Ester cyclase and a minibinder: worked questions on interface swaps

Target, ester cyclase from Thermomonosporaceae (possibly one domain of it): MAVDGDAADAERLGDLLHDAFNAHDHAAEGVFTPDFRSHPLGTTGPEAVTRAWTALHAVHPEARVVVEDLLVDGDRAAVRTSVHGTGTPEPPTILEIVHTRDGRVAEVWGLTDLTSRTPPR

Starting design, a 74-residue minibinder: MKRKRVYFLSEEDRKELREVARKYFEKAKGSKIILAGGAYADPELIREFREDLERIAERYGPADSFEEALRRRR

Computed backbone of the complex, before any changes:
Amino acid sequence: MAVDGDAADAERLGDLLHDAFNAHDHAAEGVFTPDFRSHPLGTTGPEAVTRAWTALHAVHPEARVVVEDLLVDGDRAAVRTSVHGTGTPEPPTILEIVHTRDGRVAEVWGLTDLTSRTPPR
Amino acid sequence: MKRKRVYFLSEEDRKELREVARKYFEKAKGSKIILAGGAYADPELIREFREDLERIAERYGPADSFEEALRRRR
């Protein structure tokens, strides 16, 4: 039971995850466990998430995420993130719960008011 | 240089965080997923979730570093 070690791992992995998105590193090697679960996508494995990152960058090529707050709960953390580069007056927000295992992100839940829909119809 | 606010929660506050998360993810259940990183929820729901998270964080106050956050007791 490494309470401080788990908290340091959660903070580090939060940074790693968001840095990979900002760098357009959609291979994201070493970020996720092989059995990673995305609850918003309903998927197992990291490929669906990295495809979703690619799709988001196609709509907002200059999108960057900034971690604003991190609330650490052992091997889990709540992350408040703002999305910049989307052209809106107020940056959209992503709210995540991440669960870490073996130094990698194993599970994510998320809610957001960001959309990837093309504005013109 | 950006400064990330990091809060290491007491057992009681961790329990509250989990209850807050359950409440809001349940309210968003059935939403169409529109982007990476999260299910879509309208901005009012996002604001409410953010405010509940901020309420927990305010109990700890701002911290300027990881080491400072670890020293705090609650």

Every structure here is modelled, and the direction of each binding change is likewise a computed prediction that no measurement has confirmed.

Q: Starting from the design above, what's A21E/I34N likely to do to binding?

A: Likely enhance it, by a large predicted margin. Both swaps are carried forward into the baseline, meaning the best design so far. On the binder's first helix, E21 keeps A21's contact with the target's I97 and adds a salt bridge to the target's R76, though the target's acidic D73 is also near. In a loop, I34 rests on the target's T115, whereas N34 hydrogen-bonds to the backbone of the target's L114, probably useful because isoleucine's side chain can't do that. The swaps come together, so neither earns the credit alone.

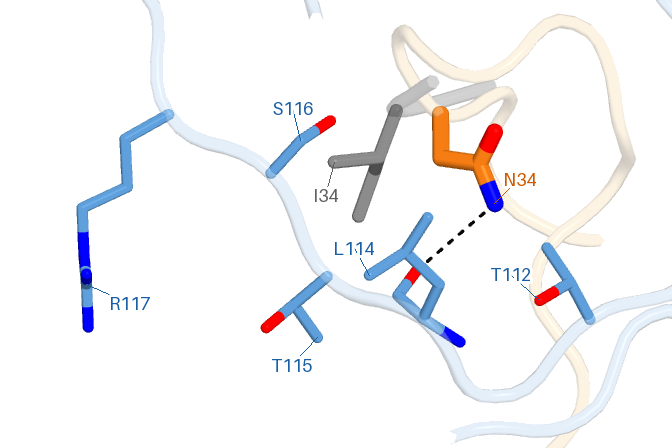
Close-up of I34N, with the old side chain in gray, the new one in orange and target residues including T112, L114 and T115 in blue. Throughout, dashed lines are the polar contacts of just the one model drawn; only those that persist from model to model count as bonds in the text.

Q: Would you kindly tell me whether the L9I/Y24F/A28D/A36E variant is a gain or a loss for binding, in your view?

A: Seemingly a loss, and a large one by prediction; the baseline stays. The variant's modelled pose can't be trusted, so its new contacts are unreadable. In the baseline, loop residue L9 covers the target's L71 and shares a backbone hydrogen bond with the target's V72. A28, on the first helix, rests on the target's greasy L111, where a charged aspartate is probably unwelcome. Y24 and A36 make only slight contact. No single swap can be blamed.

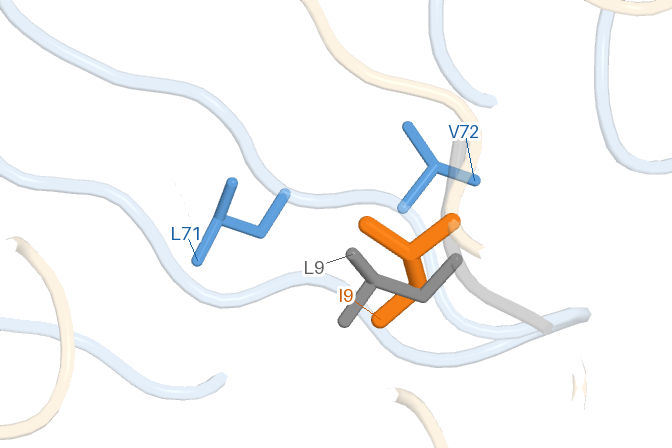
Close-up of L9I beside the target's L71 and V72.

Q: Tell me if I33V/A36P/G38Q/R50E compromises binding.

A: It doesn't; it is predicted to strengthen it, clearly, and all four swaps are carried forward. In a binder loop, V33 keeps I33's contacts with the target's P40 and L41, and P36 now meets the target's L114. On the second strand, G38 offers little, while Q38 hydrogen-bonds to the target's E96 and to the backbone of its G110. On the second helix, R50 lies against the target's R80; E50 forms a salt bridge with it, plausibly because opposite charges replace like ones. The shares of the four can't be separated.

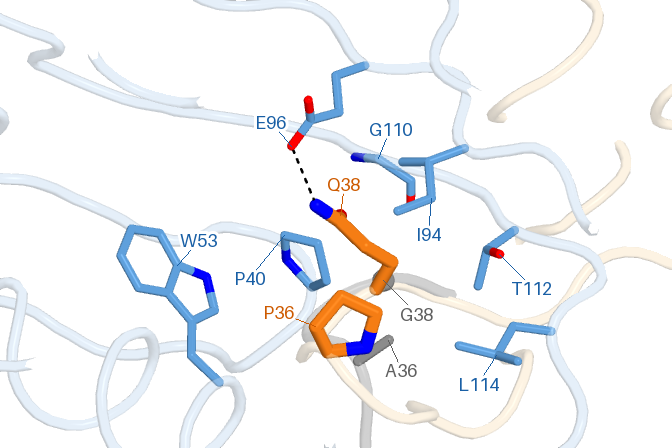
Close-up of G38Q and A36P, with the target's I94, E96, G110 and L114 among the residues drawn.

Q: Is the interaction with the target likely to be reinforced by Q38P/Y40Q/A41G/I46T?

A: No, likely undermined, so the baseline stands. P38 loses Q38's hydrogen bonds to the target's E96 and G110, which proline's side chain can't make. On the same strand, Y40 touches the target's D113, but Q40 only grazes L114. In the loop after it, G41's backbone bonds to the target's L114 instead of T112. On the second helix, T46 gives up I46's contacts with the target's T93 and D113, though it gains a hydrogen bond to the backbone of T112. The whole pose shifts, and the binder's F25 leaves the target's I97, G110 and L111, so the loss has no single owner.

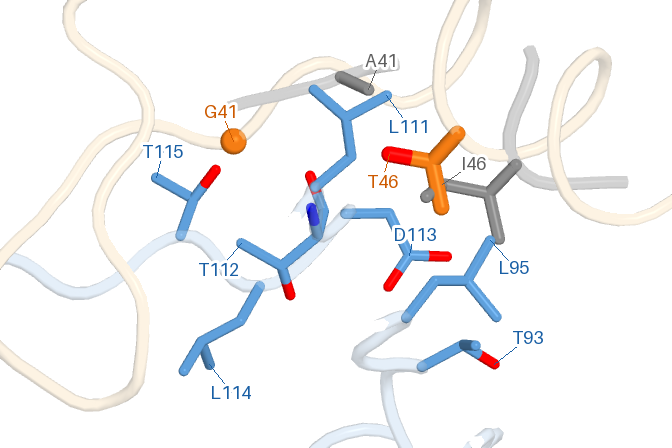
Close-up of I46T and A41G near the target's T93, L95, L111, T112 and L114.

Q: If you can, please tell me: with the V6T/Y7Q/R18A/Y40K variant, does the binder become less sticky toward the target?

A: Yes, much less sticky by prediction, and none of the swaps is kept. Again the variant's pose is too uncertain to read. In the baseline, V6 and Y7 lie on the binder's first strand, V6 against the target's L70 and Y7 against D69 and L71. On the first helix, R18 forms a salt bridge with the target's D73, and Y40 touches D113. One likely cost is that alanine has no charge to offer D73, but four swaps at once leave this unproven.

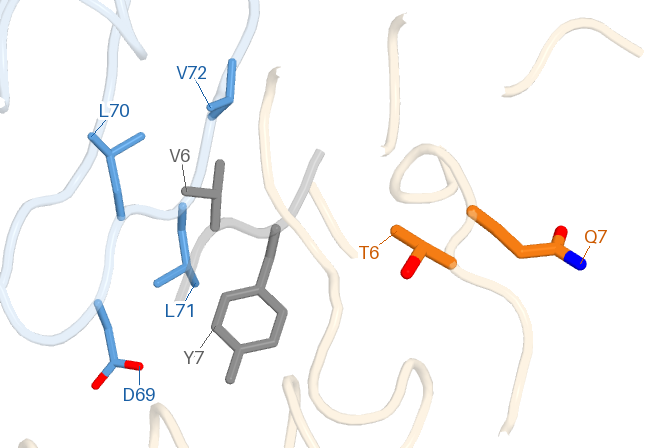
Close-up of Y7Q and V6T, the variant laid onto the earlier design's pose, with the target's D69, L70, L71 and V72.

Q: True or false: compared with the running best, R14K/E21A/L35F/F49G changes binding to the target very little.

A: False; binding is predicted to deteriorate, and the baseline is unchanged. On the first helix, K14 keeps R14's salt bridge with the target's D73, while A21 keeps I97 but loses the salt bridge to R76. In its loop, F35 spreads further than L35, reaching the target's V59, R117 and T118. On the second helix, F49 covers the target's L95 and L111; G49 leaves that patch nearly bare, a plausible cause since glycine has no side chain to fill it. The other swaps may still contribute.

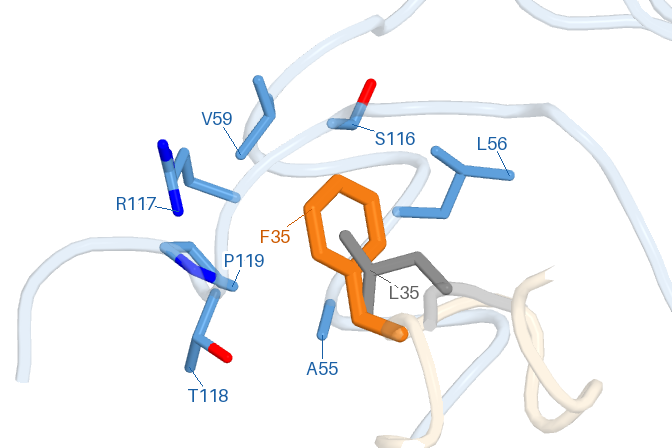
Close-up of L35F among the target's A55, L56, V59, S116, R117 and T118.

Q: What's V6T/F8Y likely to do to binding?

A: Likely nothing, so the baseline is kept. Both residues sit on the binder's first strand. T6 trades V6's contact with the target's L70 for a hydrogen bond to E11. Y8 keeps F8's contacts with the target's A7 and V72 and also hydrogen-bonds to E11. The new polar contacts perhaps just offset what is lost. V6T also appears in the failed V6T/Y7Q/R18A/Y40K variant, and this result suggests it isn't the main trouble there.

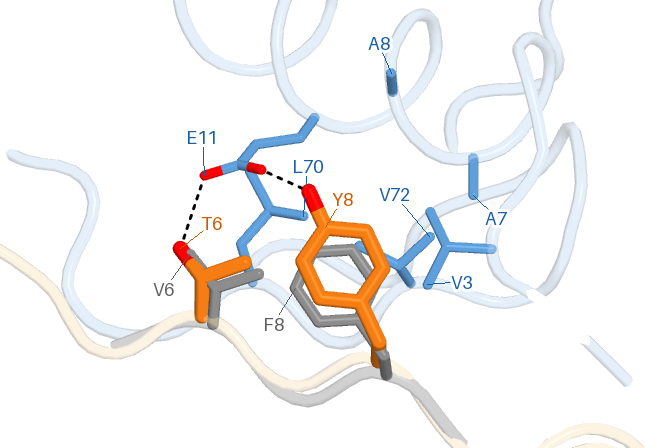
Close-up of F8Y and V6T near the target's A7, E11, L70 and V72.

Q: Would you kindly tell me whether the R18Y/L35T/Q38N/F66V variant is a gain or a loss for binding, in your view?

A: Seemingly a loss, predicted to be large; the baseline holds. Y18 loses R18's salt bridge with the target's D73, as expected of an uncharged side chain, and only brushes R76. T35 leaves the target's A55, L56 and S116 for T112. N38, though chemically close to Q38, makes neither of its hydrogen bonds to the target's E96 and G110. In a late binder loop, V66 drops F66's contact with the target's D4. The damage can't be divided among the four.

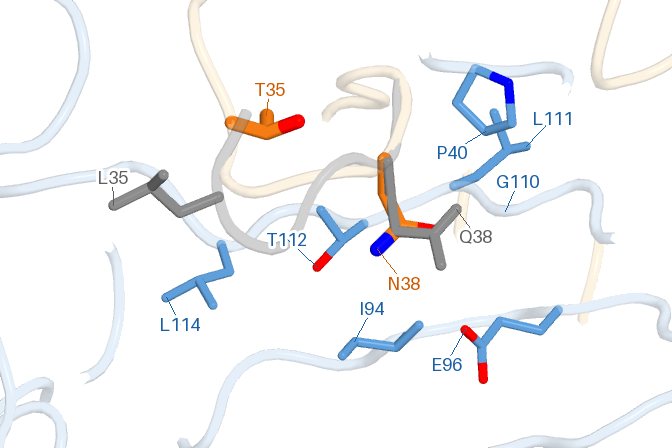
Close-up of Q38N and L35T, with the target's I94, E96, G110 and T112 among the residues drawn.

Q: Tell me if A28I/L35F/G37I/Q38P compromises binding.

A: Yes, binding is predicted to be compromised, and the baseline remains. I28 still rests on the target's L111, and I37, on the second strand, newly reaches I94 and L114. F35, however, retreats to a slight touch of the target's S116. P38 keeps its neighbors I94, G110 and T112 but has no hydrogen bond to E96 or G110. Extra greasy contact probably doesn't repay those lost bonds, though the swaps aren't tested singly.

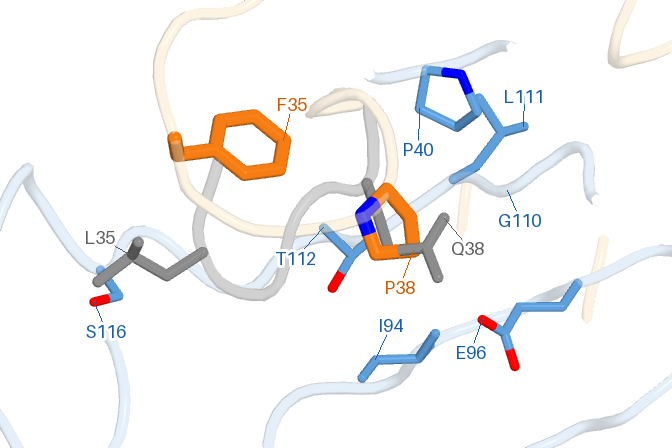
Close-up of Q38P and L35F near the target's I94, E96, G110, T112 and S116.

Q: Is the interaction with the target likely to be reinforced by R18I/E21D?

A: No, likely undermined, and badly; the baseline stays put. Both swaps are on the binder's first helix. I18 touches the target's R76 but can't pair with D73, a probable cost of losing arginine's charge. D21 loses E21's salt bridge with the target's R76, while touching I97 and W109. With both changed together, the blame remains shared.

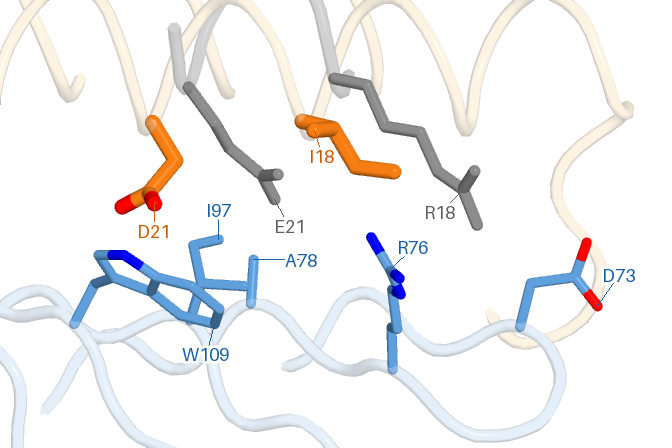
Close-up of E21D and R18I near the target's D73, R76, I97 and W109.

Q: If you can, please tell me: with the K4Y/F25Q/A39L/S65I variant, does the binder become less sticky toward the target?

A: No, it becomes clearly stickier by prediction, and all four swaps join the baseline. In the loop before the first strand, K4 has a salt bridge with the target's D15. Y4 gives that up but hydrogen-bonds to D15 and to the backbone of E11, and spreads over the target's G14, V67, E68 and L70; tyrosine plausibly suits the spot by being both aromatic and polar. On the second strand, L39 adds contacts with the target's P40, W109 and L111. Q25 keeps the target's I97 and W109 but drops G110 and L111, and I65 has no lasting contact. The gain belongs to the set.

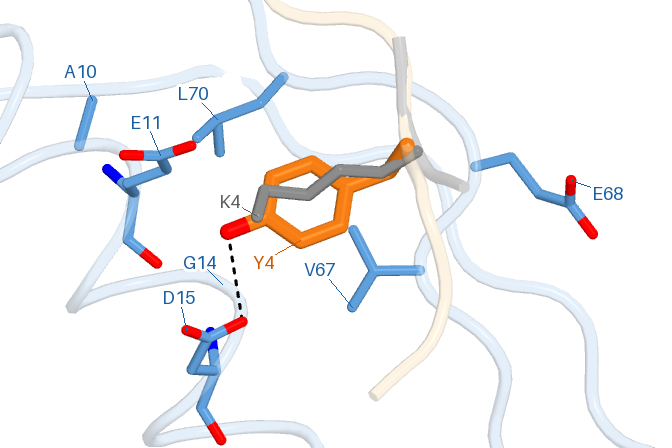
Close-up of K4Y among the target's E11, G14, D15, V67, E68 and L70.

Q: True or false: compared with the running best, R5Q/N34R/I56L/F66W changes binding to the target very little.

A: False; binding is predicted to deteriorate, so nothing is carried forward. On the first strand, Q5 keeps the backbone bonds to the target's E68 and L70 but loses R5's salt bridge with D69, presumably because glutamine is neutral. R34 loses N34's hydrogen bond to the backbone of the target's L114. On the second helix, L56 merely grazes L71, and W66 loses F66's contact with E11. Any of these might matter.

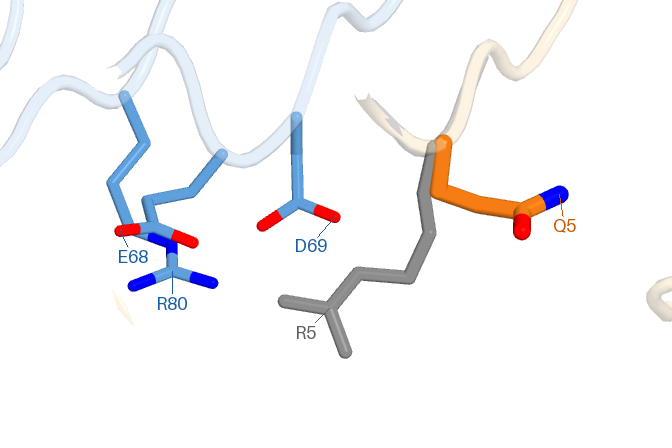
Close-up of R5Q near the target's E68, D69 and R80.

Q: What's R5G/R18L/F49A/E50R likely to do to binding?

A: Likely diminish it, severely; the baseline is untouched. No reliable pose exists for this variant. In the baseline, R5 pairs with the target's D69, R18 with D73 and E50 with R80, while F49 covers L95 and L111. The likely problem is charge: two positive partners for target acids vanish, and R50 would face the target's R80 with a like charge. Which swap does most harm is unknown.

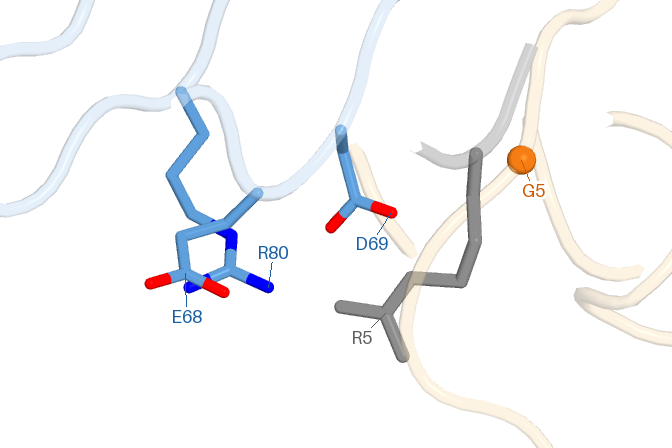
Close-up of R5G near the target's E68, D69 and R80.

Q: Would you kindly tell me whether the F8I/E21V variant is a gain or a loss for binding, in your view?

A: Seemingly neither; a predicted wash, and the baseline is retained. I8 keeps the target's A7 and V72 but loses A10. V21 keeps I97 and gives up the salt bridge with R76. That loss may be cheap because E21 also sits near the target's like-charged D73. An offset between the two swaps remains possible.

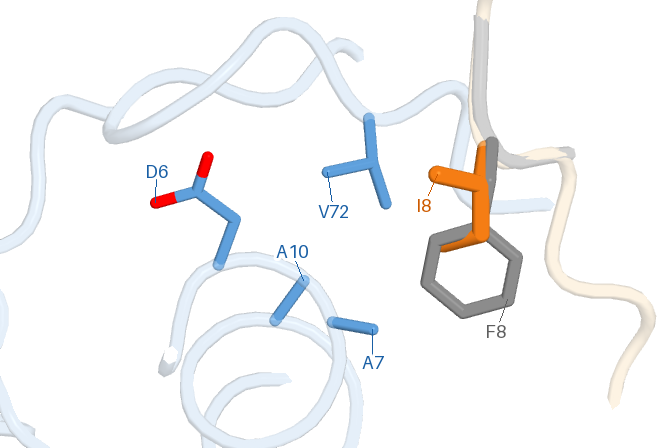
Close-up of F8I near the target's A7, A10 and V72.

Q: Tell me if F8I/V33W compromises binding.

A: Yes, binding is predicted to be badly compromised, and the baseline survives. I8 makes the same contacts as in F8I/E21V, which is a wash, so suspicion falls on V33W. V33 nestles against the target's P40 and L41; W33 leaves both for P119, probably because tryptophan is too bulky for the spot. The pose shifts, and the binder's R5 and N34 lose their bonds to the target's D69 and L114.

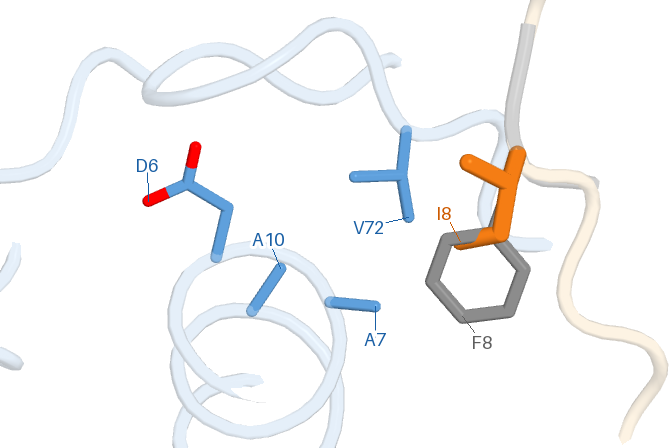
Close-up of F8I in this variant, with the target's D6, A7, A10 and V72.

Q: Is the interaction with the target likely to be reinforced by K2M/Q25M/E50D/R72V?

A: No, likely undermined, and the baseline stands. D50 keeps the salt bridge with the target's R80 but loses E50's contact with L95, plausibly because aspartate is shorter. M25 keeps W109 and loses I97. At the binder's start, M2 drops a slight touch of the target's H18, while V72, on the last helix, newly meets V3. The contacts don't show which swap decides the result.

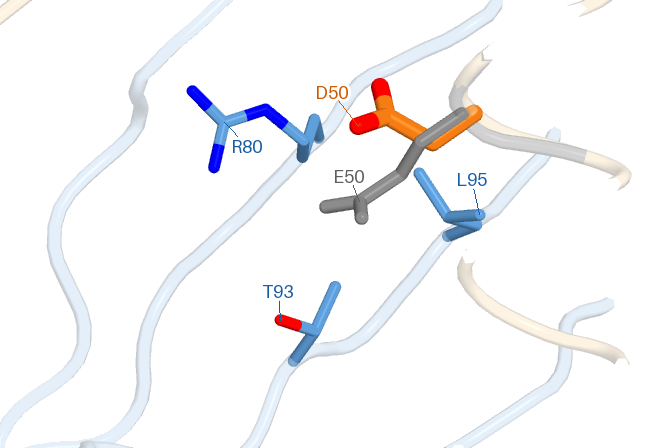
Close-up of E50D near the target's R80, T93 and L95.

Q: If you can, please tell me: with the L17M/L39D/F66K/A69S variant, does the binder become less sticky toward the target?

A: Yes, less sticky by prediction, and the baseline is kept. D39 retains the backbone bonds to the target's G110 and T112 and hydrogen-bonds to W109, but loses L39's contact with L111; a charged side chain probably suits this greasy patch less well. On the first helix, M17 keeps the target's A78 and loses L71. K66 loses E11, and residue 69 has no lasting contact either way. The swaps share the blame.

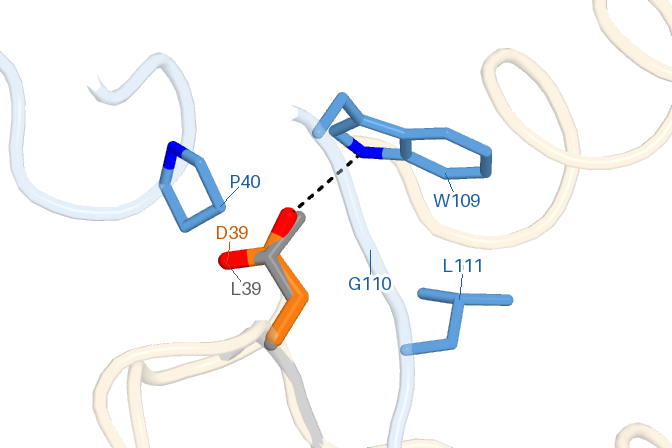
Close-up of L39D among the target's P40, W109, G110 and L111.

Q: True or false: compared with the running best, Y4Q/E21D/L53V/R72H changes binding to the target very little.

A: False; binding is predicted to deteriorate sharply, and the baseline stays as it is. The variant's pose is unreliable. In the baseline, Y4 bonds to the target's D15 and covers G14, V67, E68 and L70; glutamine, lacking the aromatic ring, probably covers less. E21 pairs with the target's R76, L53 rests on L71 from the second helix, and R72 has no lasting contact. The swaps can't be told apart.

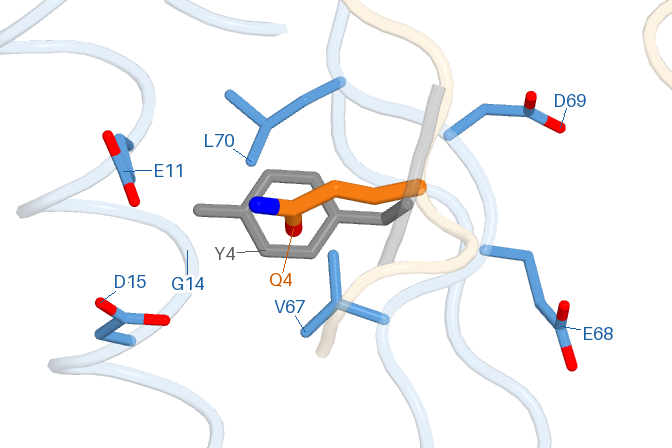
Close-up of Y4Q near the target's E11, G14, D15, V67, E68 and L70.

The best design overall is therefore the baseline formed with K4Y/F25Q/A39L/S65I, which also carries A21E/I34N and I33V/A36P/G38Q/R50E and is predicted to bind far better than the start: MKRYRVYFLSEEDRKELREVERKYQEKAKGSKVNLPGQLYADPELIREFEEDLERIAERYGPADIFEEALRRRR

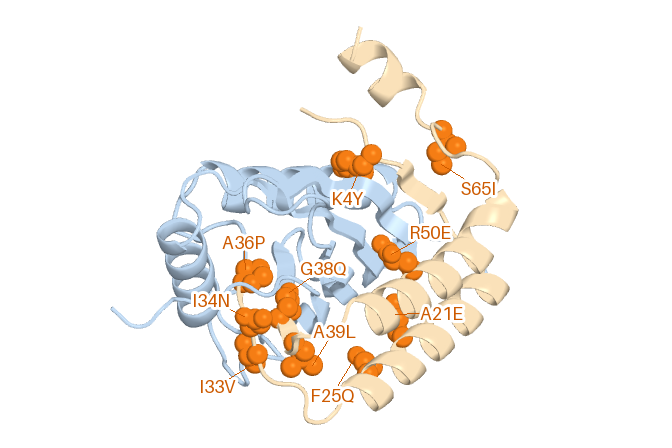
The whole final complex, with the target in pale blue, the binder in pale orange and the side chains that differ from the start as orange spheres.

What does this target want from a binder? The predictions favor matching its charges. Arginine at binder positions 5 and 18 faces the target's D69 and D73, and every variant that removes either one loses, though always alongside other swaps. Glutamate at 50 answers the target's R80; aspartate there belongs to a weaker variant, and arginine to a much weaker one. Position 21 is less clear, since valine there is tolerated in one pairing.

They also favor side chains that hydrogen-bond at particular places: glutamine at 38 for the target's E96 and G110, asparagine at 34 for the backbone of L114, and tyrosine at 4, which adds aromatic cover beside D15. Proline and asparagine at 38 appear only in losing variants.

Greasy side chains suit the rest: leucine at 39, isoleucine at 46 and phenylalanine at 49, around the target's L95, L111 and W109, with a modest valine at 33 against P40 and L41. Positions 6 and 8 look more forgiving. What to avoid, as far as combined swaps can show, is neutralizing the arginines, emptying position 49, putting charge at 39 or forcing tryptophan into 33.